Designing a minibinder against a bacterial methylmalonyl-CoA epimerase

Our target was a bacterial methylmalonyl-CoA epimerase, an enzyme that interconverts the two epimers of methylmalonyl-CoA.

Here is the target sequence: MKPMRLHHVGIIMPSMEKAEAFMDQFRLETDYMEYVEAYHAHCLFTKYGKDESPVELIIPTEGVLTEFRNGKGGLHHIAFEVEDVEKARREFEDKGLEMLEKEAVPGAGGIIVNFLRPRYGFGVLVEFVEQKN

The starting design was a helical minibinder of 92 residues: SDDDDDSEEQKAKNKKASEGALEEAKKLKATFKKLKKKSKKTKDEADDLEKRISKLIDKIKKQLKSGKDKPNENELLLYGLRNEVYDDFGNQ

Co-folded model of the target and the binder:
Amino acid sequence: MKPMRLHHVGIIMPSMEKAEAFMDQFRLETDYMEYVEAYHAHCLFTKYGKDESPVELIIPTEGVLTEFRNGKGGLHHIAFEVEDVEKARREFEDKGLEMLEKEAVPGAGGIIVNFLRPRYGFGVLVEFVEQKN
Amino acid sequence: SDDDDDSEEQKAKNKKASEGALEEAKKLKATFKKLKKKSKKTKDEADDLEKRISKLIDKIKKQLKSGKDKPNENELLLYGLRNEVYDDFGNQ
């Protein structure tokens, strides 16, 4: 039995300036950044070493993510890597554990994603990520 | 798209999710009323958060009545409010 690998931790930043300050303070560097239309946000993934996971800094431009913690942002979600996000969705739903999206949604950097409904995440918003190379 | 079965099944899932979110938002409001009495946050901060929880409750009620529910948006808004209640007020 193989554990799910942590893909990233997602943090909402209220501005690009705050995201840059965060990276400077913790000596993180941008790996890539892309605007993700589905979430109305710039999603920035940091560089990371072998056996590490990146941080995702999320800078929303509109919509529900701009309201998180009354606009202050903060720690938002964790993400597990899966080989097939649609298969994972079906397997979880067969156990009564529904996901937010009916179909997987494109994320930054060629990933496709879905989220477990928050009520099933033990107080954590849990994302599932399939890396498309 | 299969209009009959998939559409009806998805509608049922959406309605169930929205009803669940409404129940959870109501429970969150009750919990918050208890927590704010013990909090060191200002009265204005506490009143603002309670107001935003109530606004979400009213929004979901209107959506369920009109049949125009947005369960994903509502659940994500509720998630943020839960974080504020438990992380900001529950750790006092």

The site on the target combined nonpolar residues, including Val64, Phe68, Leu100, Pro118 and Leu125, with charged ones such as Glu67, Arg69, Glu101, Arg117 and Arg119. The binder met it mainly through its third helix. All structures and effects on binding here were computed, reflecting a prediction model's assessment of the interface, and none was measured. Each round altered the best design so far, which we'll call the template.

The first round made two changes in the binder's third helix, N72M and E84T. Asn72 had rested on the target's Leu100 and hydrogen-bonded to its backbone, while Glu84 had leaned on the target's Arg69. Predicted affinity fell sharply. Met72 touched the target's Leu100 and Glu101, and Thr84 still reached Arg69, but the backbone hydrogen bond was gone. A methionine side chain cannot donate such a bond, which may explain the loss, although neither change was tested alone.

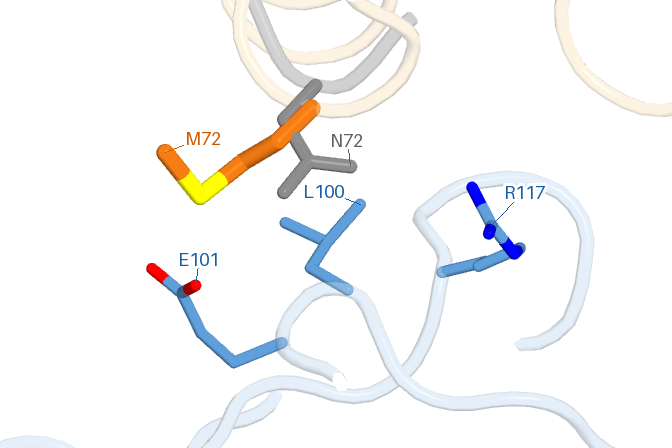
N72M is shown with the old side chain in gray, the new one in orange, and the target's Leu100, Glu101 and Arg117 in blue. Throughout, dashed lines are the polar contacts of just the one model drawn; only those that persist from model to model count as bonds in the text.

Next came K13R in the first helix and L77I in the third. Lys13 had only grazed the target's Glu93 and Glu98, and Leu77 had sat against its Val64 and Glu67. The variant scored about level with the template, which stayed. Arg13 formed salt bridges with both glutamates but also approached the target's positive Arg89, while Ile77 lost touch with Glu67. Gains and losses may have cancelled.

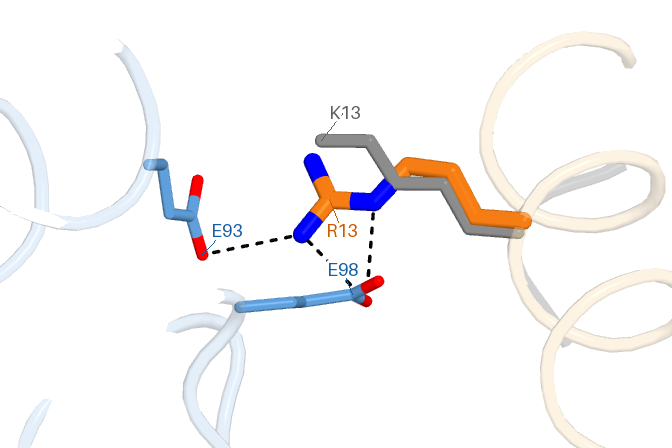
K13R is shown beside the target's Glu93 and Glu98.

Round three combined D44E with L77Y. Asp44, in the second helix, had no consistent partner on the target, whereas Leu77 touched the target's Val64 and Glu67. Predicted affinity rose, and this design became the template. Glu44 stayed unengaged and Tyr77 kept both neighbors. Elsewhere, the binder's Lys13, Ala17 and Glu75 settled against the target's Glu98, Arg117 and Pro118, respectively. A broad ring with a polar tip plausibly suited a surface shared by valine and glutamate, though D44E may also have contributed.

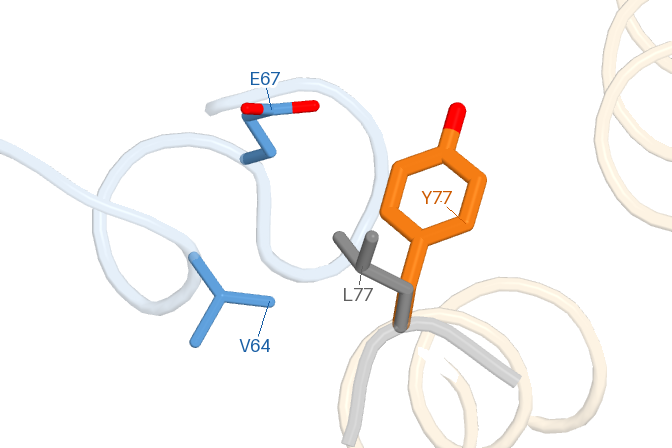
L77Y is shown with the target's Val64 and Glu67.

Round four tried E75N alone. Glu75, in the binder's third helix, had made a salt bridge with the target's Arg117 and lain against its Pro118. The design scored far below the template. It could not be placed on the target with confidence, so there were no new contacts to interpret. The shorter, neutral asparagine presumably could not replace the charge pair.

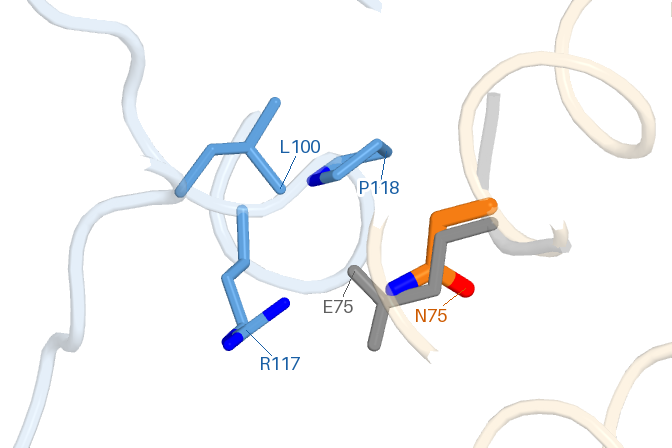
E75N is laid onto the earlier design's pose, near the target's Leu100, Arg117 and Pro118.

In round five, G20L replaced a first-helix glycine that had scarcely reached the target's Arg119. This variant scored above the template and replaced it. Leu20 now lay against Arg119, although a salt bridge between the binder's Asp87 and the target's Arg69 disappeared. Leucine probably covered the nonpolar stem of Arg119, and it may also have steadied the helix, since glycine is a poor helix former.

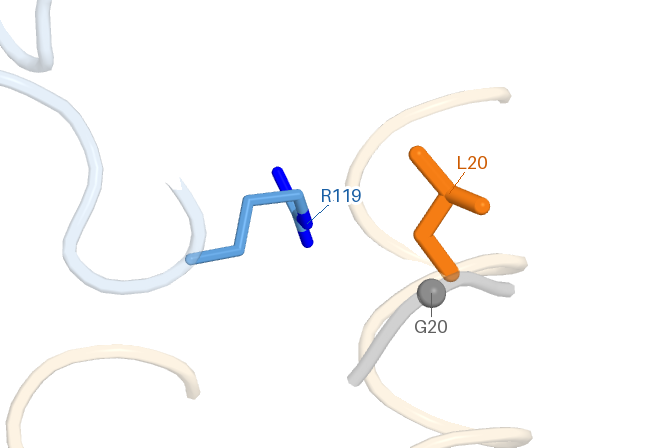
G20L is shown next to the target's Arg119.

Round six made D2S in the binder's opening loop, where Asp2 had no lasting contact with the target. Predicted affinity held about steady, and the change was not kept. Ser2 found no partner either, which likely explains why so little happened.

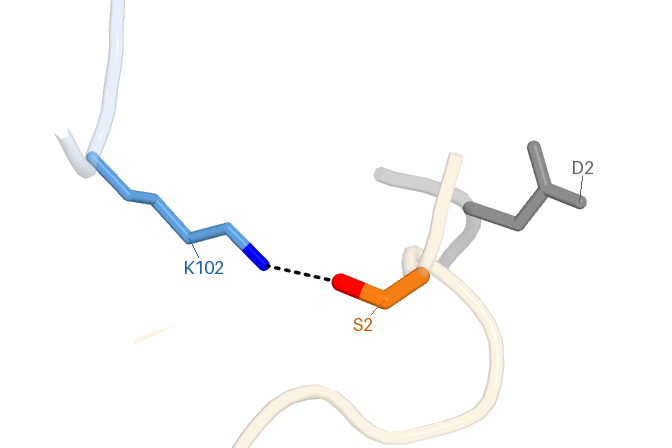
D2S is shown with the target's Lys102.

Round seven paired E24Q with Y77K. Glu24, in the first helix, had formed a salt bridge with the target's Arg119, and Tyr77 had covered the target's Val64 and Glu67. The result was a steep fall in predicted affinity. Gln24 let go of the target, while Lys77 paired with Glu67 but left Val64. The new salt bridge apparently could not make up for losing both a charge pair and a nonpolar contact, though we cannot divide the cost between the changes.

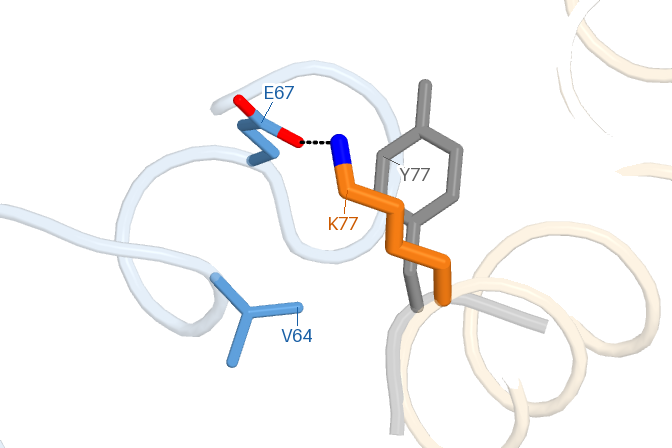
Y77K is shown beside the target's Val64 and Glu67.

R52S and E75W came together in round eight. Arg52, in the second helix, had touched the target's Asn70. Glu75 by now bridged to both Arg117 and Arg119 of the target, besides resting on Pro118. The pair scored far below the template, and no reliable pose emerged. Losing the acid between two arginines was the likely cause, given E75N, but tryptophan's bulk or R52S could have added to it.

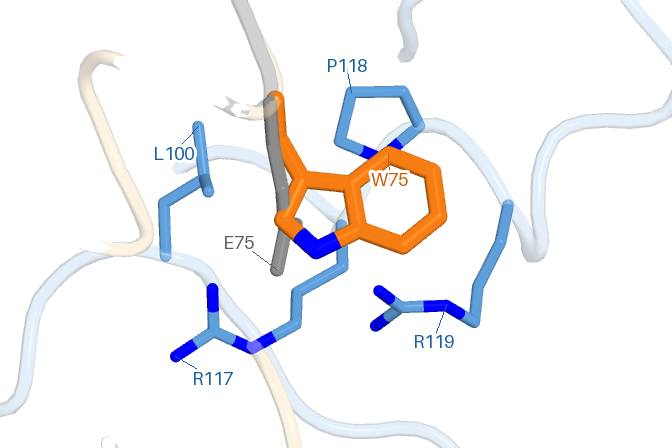
E75W is laid onto the earlier design's pose, with the target's Leu100, Arg117, Pro118 and Arg119.

Round nine brought Y79M and E84H, both in the third helix. Tyr79 had nestled among the target's Phe68, His76, Pro118, Val124 and Leu125, hydrogen-bonding to the backbones of His76 and Leu125. Glu84 had touched the target's Arg69. Predicted affinity dropped a long way. Met79 retained only Leu125, and His84 shifted to the target's Asn70. Methionine is nonpolar but has neither a ring nor a hydroxyl, so it probably filled this pocket poorly, although the share due to E84H remained unknown.

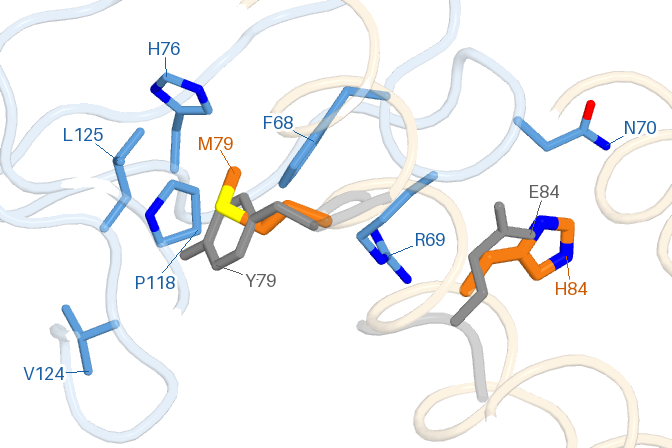
Y79M and E84H are shown among the target's Phe68, Arg69, Asn70, His76, Pro118, Val124 and Leu125.

Round ten changed only that tyrosine, with its pocket contacts and backbone hydrogen bonds, through Y79Q. The variant scored below the template. Gln79 touched the target's Pro118 and hydrogen-bonded to the backbone of its Gly123, but missed the rest of the pocket, and some first-helix contacts also went. Together with the methionine result, this suggested that the pocket favored aromatic bulk and hydrogen bonding in one side chain.

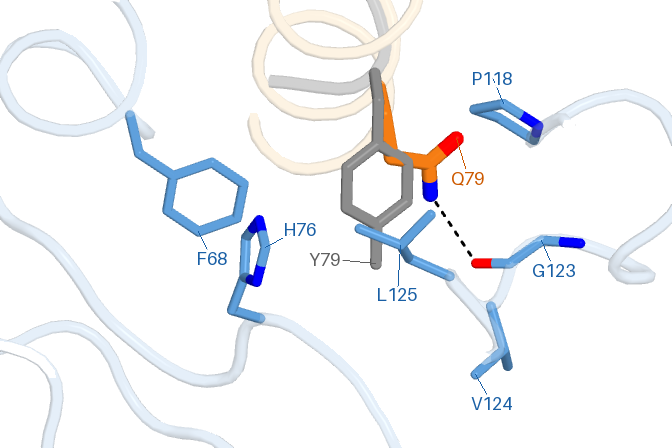
Y79Q is shown with the target's Phe68, His76, Pro118, Gly123, Val124 and Leu125.

In round eleven, E75K reversed the charge of the binder residue that had paired with the target's Arg117 and Arg119. Predicted affinity fell heavily. The binder took up a different pose, with Lys75 forming a salt bridge to the target's Glu101. Repulsion from the arginines probably displaced it, and the missing negative charge was common to all three replacements at this position.

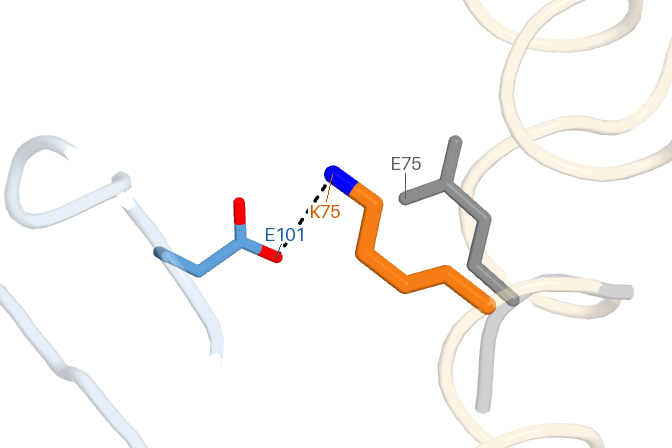
E75K is shown near the target's Glu101, with the old binder laid onto the new pose.

Round twelve tested Y77A, removing the binder ring that had lain against the target's Val64 and Glu67. This design came in below the template. Ala77 only brushed Val64, and new polar contacts farther along the helix evidently did not compensate. Position 77 seemed to need substantial nonpolar surface against Val64, which leucine, isoleucine and tyrosine had supplied, and alanine and lysine had not.

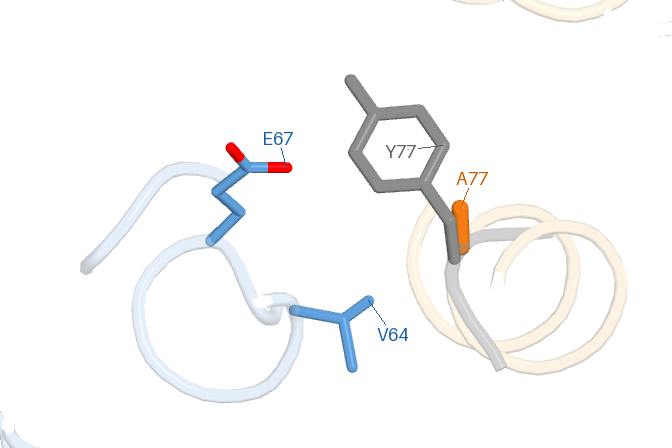
Y77A is shown next to the target's Val64 and Glu67.

Round thirteen joined D2S to N83V. Asp2 was still unengaged, while Asn83, in the third helix, touched the target's Phe68 and Arg69. Predicted affinity was essentially unchanged, so the template stayed. Ser2 remained free and Val83 kept both neighbors, suggesting that these contacts did not depend on the asparagine's amide.

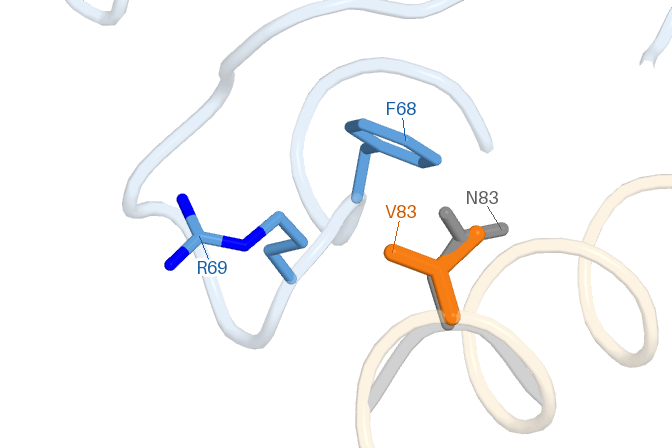
N83V is shown with the target's Phe68 and Arg69.

Round fourteen placed N14Q and A21K in the first helix. Asn14 had made glancing contact with the target's Arg117, as had Ala21 with its Arg119. The variant scored far below the template. Neither new side chain held on to the target, and the binder's Gln10 and Lys13 lost contacts with the target's Lys102, Glu93 and Glu98. A lysine near Arg119 might have pushed the helix away, but the contacts did not clearly explain so large a fall.

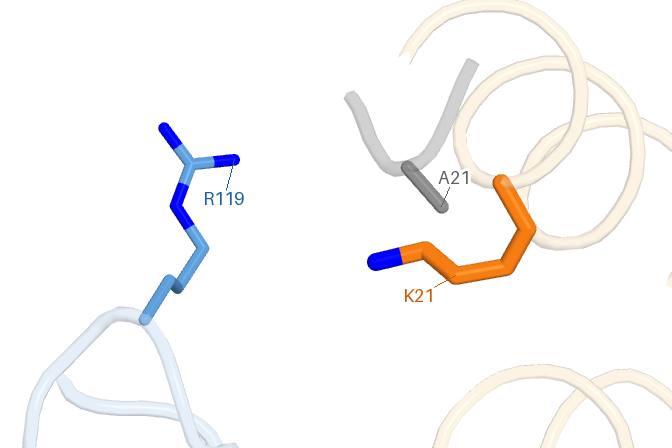
A21K is shown beside the target's Arg119.

Round fifteen combined Q10G and N83T. Gln10, in the first helix, had leaned on the target's Lys102, and Asn83 on its Phe68 and Arg69. Predicted affinity rose, and both changes entered the template. Gly10 had no steady contact, while Thr83 hydrogen-bonded to Arg69 through both backbone and side chain. The binder's Ser1 and Asp2 also gained hydrogen bonds to the target's Glu101, despite bringing two acids close. The benefit could have come from threonine's hydroxyl, from glycine letting the opening loop reach the target, or from both.

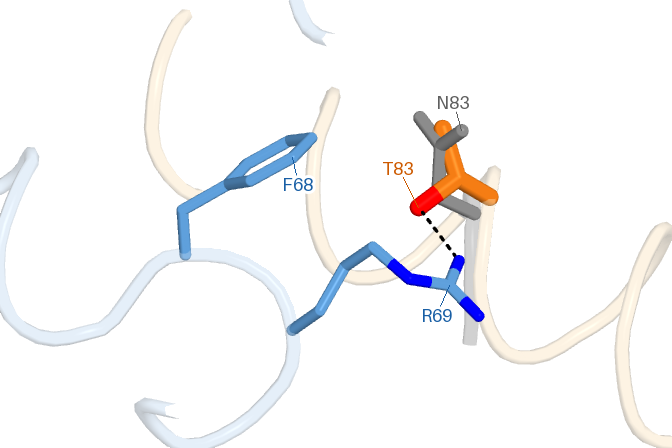
N83T is shown next to the target's Phe68 and Arg69.

Round sixteen tried D2S with L76M. Asp2 now touched and hydrogen-bonded to the target's Glu101 and Lys102, and Leu76, in the third helix, sat against its Val64, Leu100 and Leu125. The design scored below the template. Ser2 came away, and Ser1 lost its hydrogen bond. Met76 kept leucine's neighbors, but the binder's Tyr79 lost its contact with the target's Val124 and its bond to the Leu125 backbone. Either change could have been responsible, since D2S had been harmless only while Asp2 had no partner.

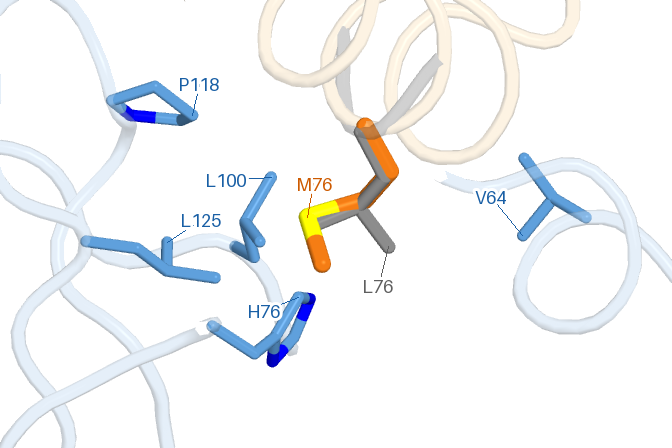
L76M is shown among the target's Val64, His76, Leu100, Pro118 and Leu125.

The best design overall was therefore the one from round fifteen, carrying Q10G, G20L, D44E, L77Y and N83T. It scored far above the starting design, and its interface was predicted with confidence.

Here is its sequence: SDDDDDSEEGKAKNKKASELALEEAKKLKATFKKLKKKSKKTKEEADDLEKRISKLIDKIKKQLKSGKDKPNENELYLYGLRTEVYDDFGNQ

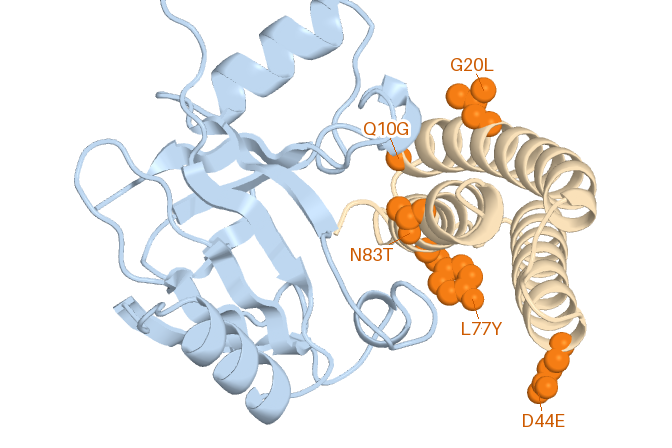
The whole final complex is shown with the target in pale blue, the binder in pale orange, and the side chains that differ from the start as orange spheres.

So what did this target want from a binder? The predictions favored an interface carried by the third helix, with glutamate at binder position 75 facing the target's Arg117 and Arg119, and tyrosine at 79 filling the pocket and bonding to its backbone. They favored a large, mostly nonpolar side chain at 77 against the target's Val64, and leucine at 20 against its Arg119. With less certainty, because the changes came in pairs, they supported the binder's Asn72 and Thr83 for hydrogen bonds, Leu76 for nonpolar contact, Glu24 for a salt bridge, and Asp2 once its loop reached the target.

They disfavored removing or reversing the charge at 75, giving up the ring at 79, trimming 77 to alanine, and possibly placing lysine near the target's Arg119. New salt bridges were no assurance of higher predicted affinity, especially when they came at the expense of existing contacts.